The starting design was a 121-residue nanobody that sat against a largely helical face of its target, a Wadjet protein JetD C-terminal domain-containing protein from Clostridium perfringens.

Target sequence: MYLGDIDYEGIVIYESFYKYFSNKYNVKPFVNGYIKMIDKVEVLDFELPLTKDGQNRNIQDIFFANFNLAYKSRIHNILEDNLYIPQEILNIKDL

Starting nanobody: QVQLVESGGGLVQAGGSLRLSCAASGFTISPYNMHWYRQAPGKEREWVAAIGSGSGYTHYADSVKGRFTISRDNAKNTVYLQMNSLKPEDTAVYYCNVRQRLRYGRYEDYWGQGTQVTVSA

All structures and binding effects here came from computation rather than measurement. Residues are numbered sequentially along each chain, not by an antibody scheme.

The nanobody's CDR2 loop lay along the target helix running through I35, D39 and V43, and also hydrogen-bonded to target Y71 and R74. CDR1 met target E42, V43 and R74, while CDR3 reached the acidic target residues E42, D45, E80 and D81. Each variant added mutations to the template, the best nanobody so far.

## Variant 1: R101Y

The predicted verdict on R101Y was a loss. In CDR3, R101 had rested against target E42, and with tyrosine there the nanobody could not be placed reliably. Removing a positive charge beside an acidic surface may have been the cost.

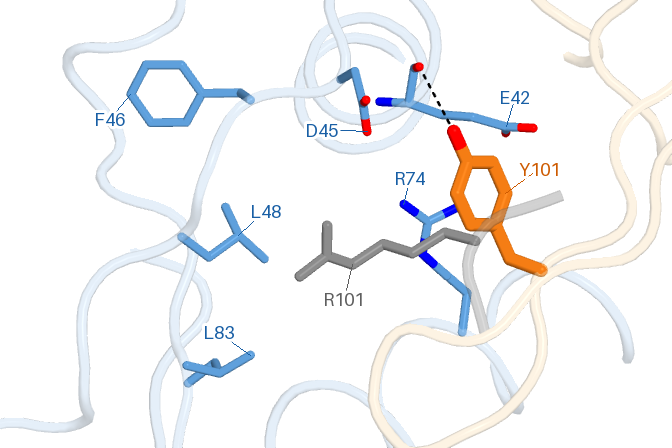
R101Y near target E42, D45 and F46, with the old side chain gray, the new one orange and target residues blue. In every panel, a dashed line is a polar contact in that particular model; some don't hold up in repeat predictions, and the text doesn't count them.

## Variant 2: I29L

I29L brought a gain in predicted affinity. Neither isoleucine nor leucine at this CDR1 position touched the target consistently, so contacts did not explain the result. The mutation joined the template.

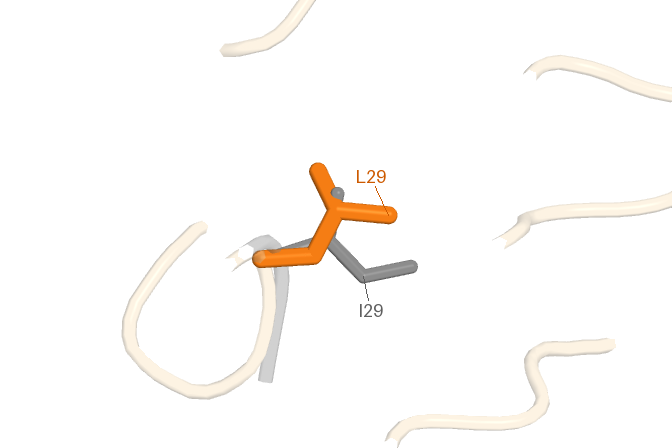
I29L, with no target residue close enough to be drawn.

## Variant 3: G52L, S55N and G56K

The G52L, S55N and G56K mutant was expected to bind far less tightly than the template. In CDR2, both glycines had grazed target D39, while S55 hydrogen-bonded to it and lay against target I35 and K36. No dependable binding geometry emerged, perhaps because three larger side chains crowded a close-fitting loop.

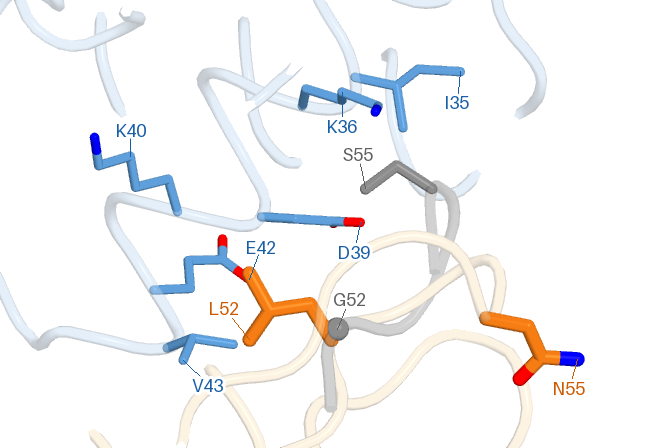
S55N and G52L laid onto the earlier design's pose, near target I35, K36, D39 and V43.

## Variant 4: R101Y

Tried again, now alongside L29, R101Y was computed to be a loss. Arginine had still leaned on target E42, and the tyrosine variant again had no clear placement. The CDR1 mutation had not made this swap tolerable.

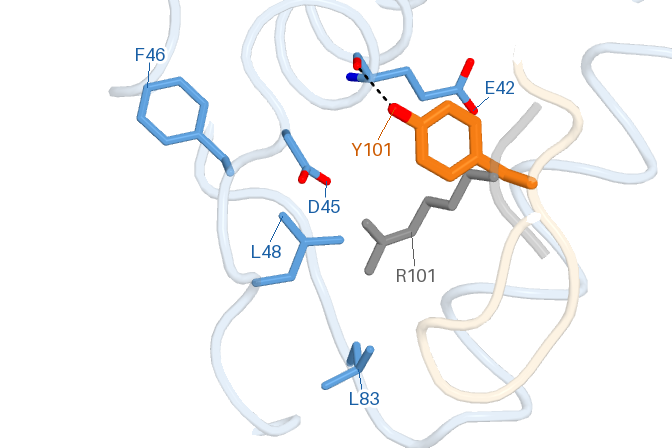
R101Y near target E42, D45, F46, L48 and L83.

## Variant 5: R103K and Y104F

Together, R103K and Y104F lowered predicted affinity. In CDR3, R103 had formed salt bridges with target E80 and D81, but lysine kept only the one to E80. F104 retained the backbone hydrogen bond to target D81 without tyrosine's packing. Arginine's broad charged group may span the two acids better, though neither mutation was tested alone.

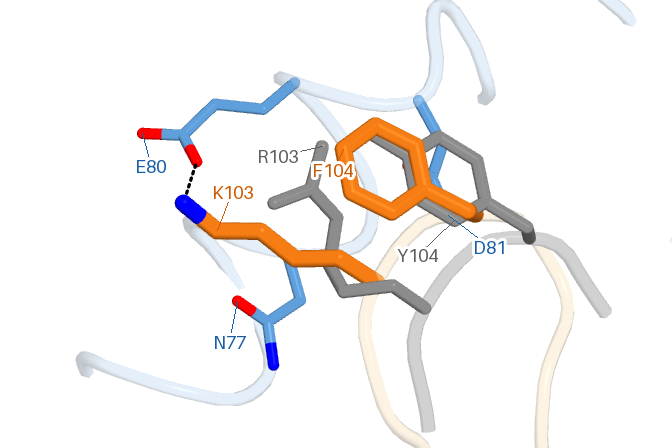
R103K and Y104F beside target N77, E80 and D81.

## Variant 6: S53A

The S53A mutant was predicted to bind about as well as the template, which stayed unchanged. Removing this CDR2 hydroxyl cost hydrogen bonds to target Y71 and R74. Those bonds may have been worth little, or were offset by changes such as a new salt bridge from nanobody R99 to target D45.

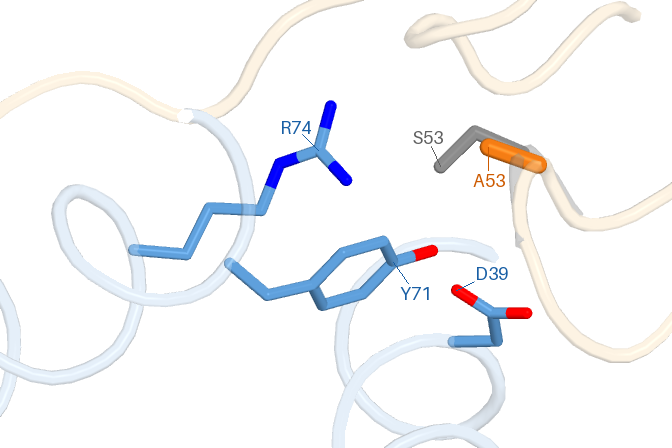
S53A beside target D39, Y71 and R74.

## Variant 7: Y57E, R101H and R103H

For Y57E, R101H and R103H, the computed verdict was a large loss. Y57 in CDR2 had covered target D39, K40 and V43, and the CDR3 arginines had faced target E42, E80 and D81. The variant found no convincing fit. Adding an acid while trading arginines for mostly neutral histidines probably suited this acidic surface poorly.

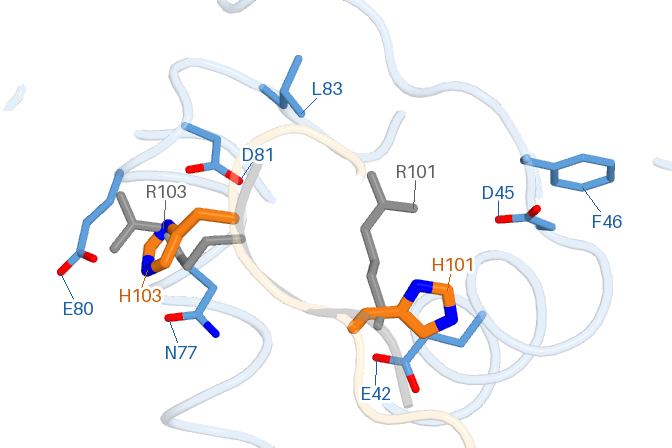
R103H and R101H near target E42, D45, E80 and D81.

## Variant 8: S53A and R101Y

Pairing S53A with R101Y reduced predicted affinity. This time Y101 lay against target E42 and hydrogen-bonded to its backbone and to target D45, while A53 again gave up serine's bonds. Given the single-mutation results, R101Y was the likelier cause: new hydrogen bonds apparently did not replace what arginine offered.

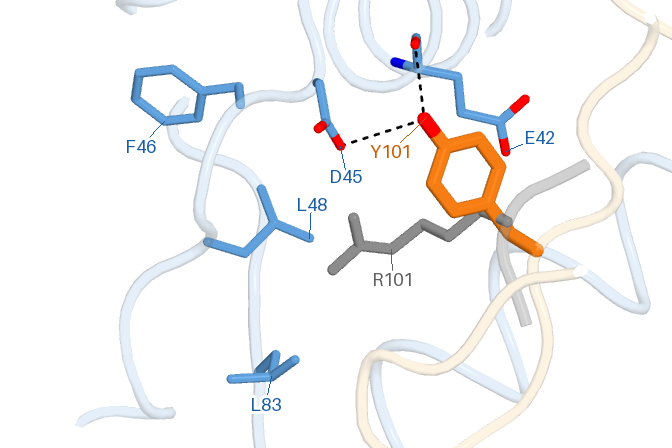
R101Y beside target E42, D45 and F46.

## Variant 9: N33V

The N33V mutant was expected to bind much as the template did, and was not kept. In CDR1, asparagine had hydrogen-bonded to target E42 and touched V43, whereas valine nestled against both. Trading a polar bond for nonpolar contact seemed to come out even.

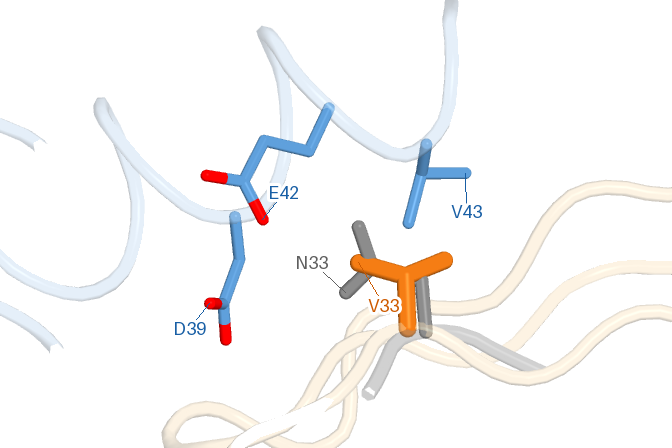
N33V beside target D39, E42 and V43.

## Variant 10: G52F

G52F was modelled as a large loss. Glycine had only brushed target D39 and V43, and with phenylalanine the complex had no reliable arrangement. A position with little contact is not necessarily free space, and this one probably lacked room for a ring.

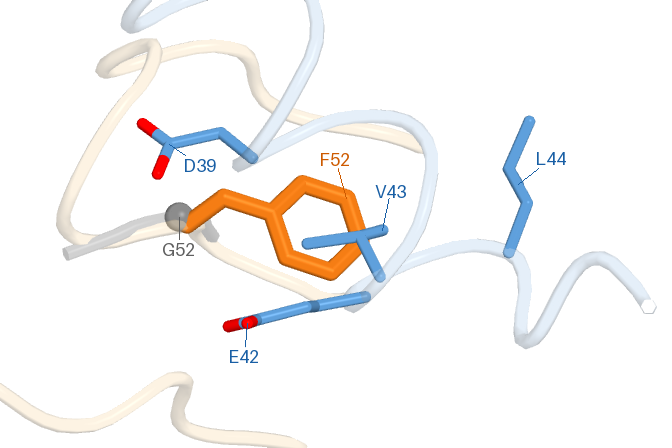
G52F laid onto the earlier design's pose, near target D39, E42, V43 and L44.

## Variant 11: T28S, N33V and S53A

Combining T28S, N33V and S53A raised predicted affinity, and all three entered the template. V33 sat against target E42 and V43, and A53 exchanged serine's bonds for a backbone hydrogen bond to target D39. Position 28 in CDR1 made no lasting contact before or after. N33V and S53A had each been neutral alone, so the gain could have come from their pairing, from T28S or from all three.

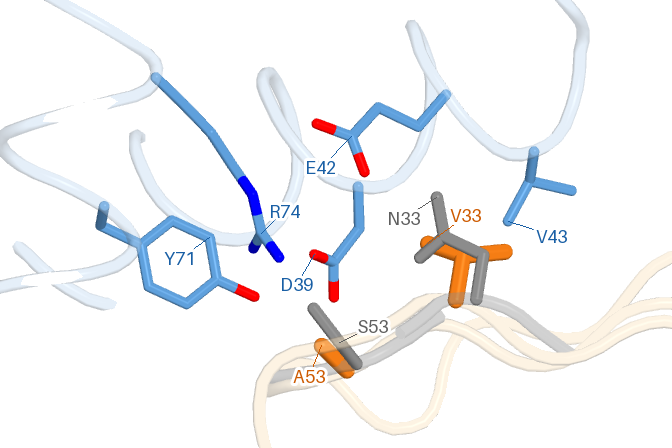
N33V and S53A near target D39, E42, V43, Y71 and R74.

## Variant 12: S55N and R103Y

The S55N and R103Y mutant was predicted to bind much more weakly than the template. S55 had hydrogen-bonded to target D39, and R103 had paired with target E80 and D81. The variant's position on the target was uncertain. Either a longer side chain in CDR2 or the missing charge in CDR3 could have been responsible.

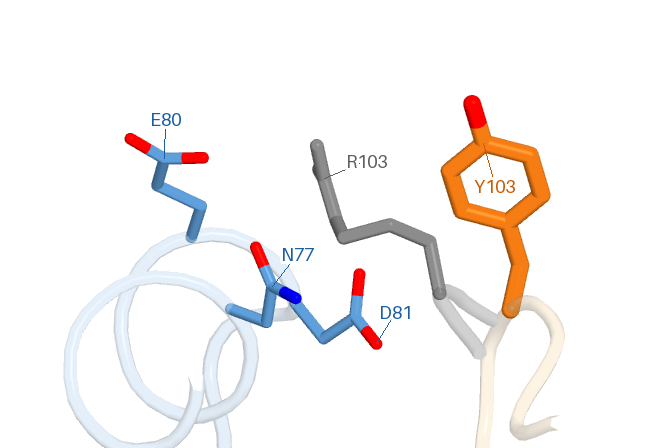
R103Y near target N77, E80 and D81.

## Variant 13: P31D and M34G

The predicted verdict on P31D with M34G was a gain, and both CDR1 mutations were carried forward. D31 kept proline's backbone hydrogen bond to target R74 and added a salt bridge to it. Position 34 had no steady contact either way, but nanobody G56 gained backbone hydrogen bonds to target K36 and D39. The new charge pair was a plausible contributor, although M34G may also have helped by altering the nanobody's shape.

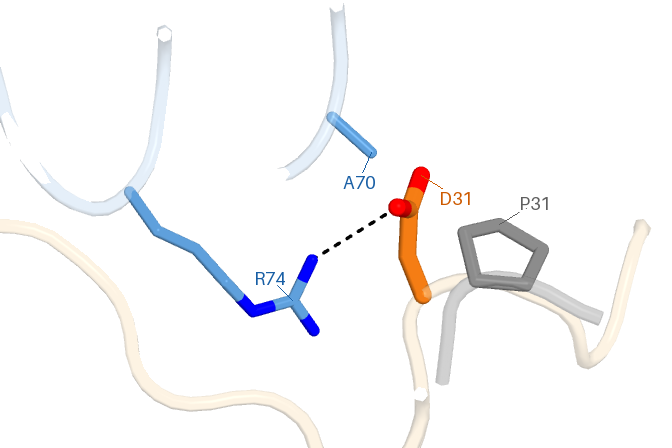
P31D beside target A70 and R74.

## Variant 14: G54S and S55Y

With G54S and S55Y, predicted affinity fell sharply. Both original CDR2 residues had hydrogen-bonded to target D39 through their backbones, and both bonds disappeared. S54 made additional contact with target Y71, and Y55 leaned on target I35, but these apparently could not compensate.

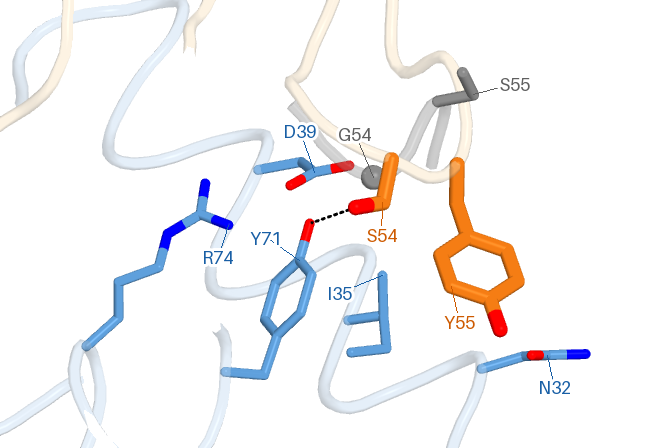
G54S and S55Y near target I35, D39, Y71 and R74.

## Variant 15: G54A, R99L and Y107F

The G54A, R99L and Y107F mutant was expected to bind far more weakly than the template. A54 kept the backbone bond to target D39 but lost the one to Y71. In CDR3, R99's salt bridge and Y107's hydrogen bond to target D45 both vanished, as neither nonpolar replacement could supply them. The damage may have come from either loop or both.

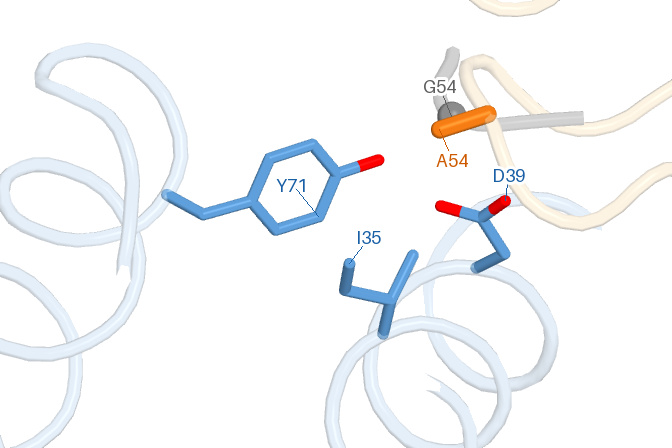
G54A beside target I35, D39 and Y71.

## Variant 16: G54D

G54D alone was computed to be a large loss. Aspartate kept the backbone bond to target Y71 and pressed against that residue, but nanobody positions 54 and 55 both lost their backbone bonds to target D39. Added bulk, perhaps worsened by repulsion between the acids, likely disturbed the loop.

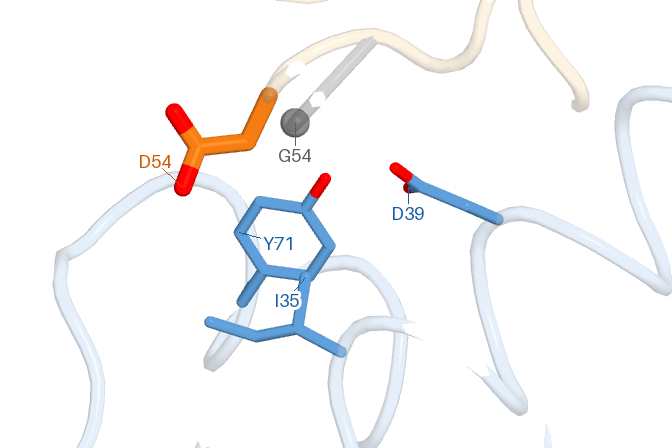
G54D beside target I35, D39 and Y71.

## Variant 17: G56T

G56T increased predicted affinity and was kept. Glycine had made backbone hydrogen bonds to target K36 and D39. Threonine retained the latter, added a side-chain hydrogen bond to D39 and settled against target I35 and K36. Its hydroxyl and methyl groups seemed well matched to an acid with nonpolar surface beside it.

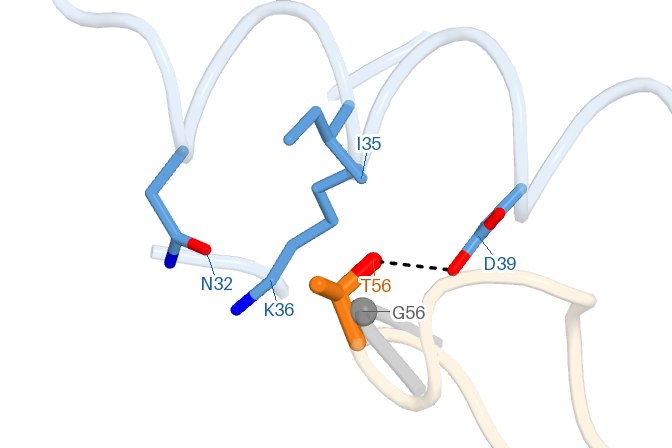
G56T beside target N32, I35, K36 and D39.

## The resulting design

The best design was variant 17, carrying T28S, I29L, P31D, N33V, M34G, S53A and G56T. It was predicted to bind far better than the start, with a confidently modelled interface.

Final nanobody: QVQLVESGGGLVQAGGSLRLSCAASGFSLSDYVGHWYRQAPGKEREWVAAIGAGSTYTHYADSVKGRFTISRDNAKNTVYLQMNSLKPEDTAVYYCNVRQRLRYGRYEDYWGQGTQVTVSA

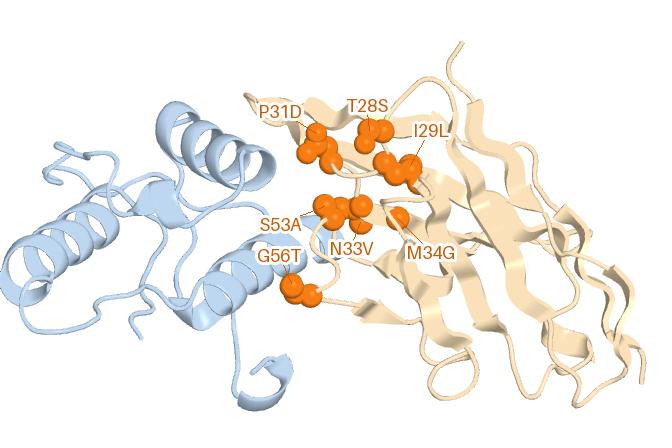
The whole final complex, with the target pale blue, the nanobody pale orange and side chains that differ from the start as orange spheres.

The predictions favored a compact CDR2 whose backbone at positions 54 to 56 hydrogen-bonded to target D39. That meant glycine at 52 and 54, serine at 55 and threonine at 56. Nearby, nanobody V33, A50, Y57 and H59 covered the nonpolar patch at target V43 and L44. In CDR1, leucine was preferred at 29 despite making no steady contact, and aspartate at 31, introduced together with G34, complemented target R74.

In CDR3, the predictions favored positive charge and hydrogen-bond donors: R101 and Y107 facing target D45, and R103 spanning target E80 and D81 with nanobody Y104 alongside. The changes to avoid were bulk at 52, any of the tested side chains at 54, and replacement of the CDR3 arginines at 101 and 103. Enlarging S55 or stripping the polar groups from R99, Y104 and Y107 also looked risky, though these changes, like those at 103, were only tested in combinations.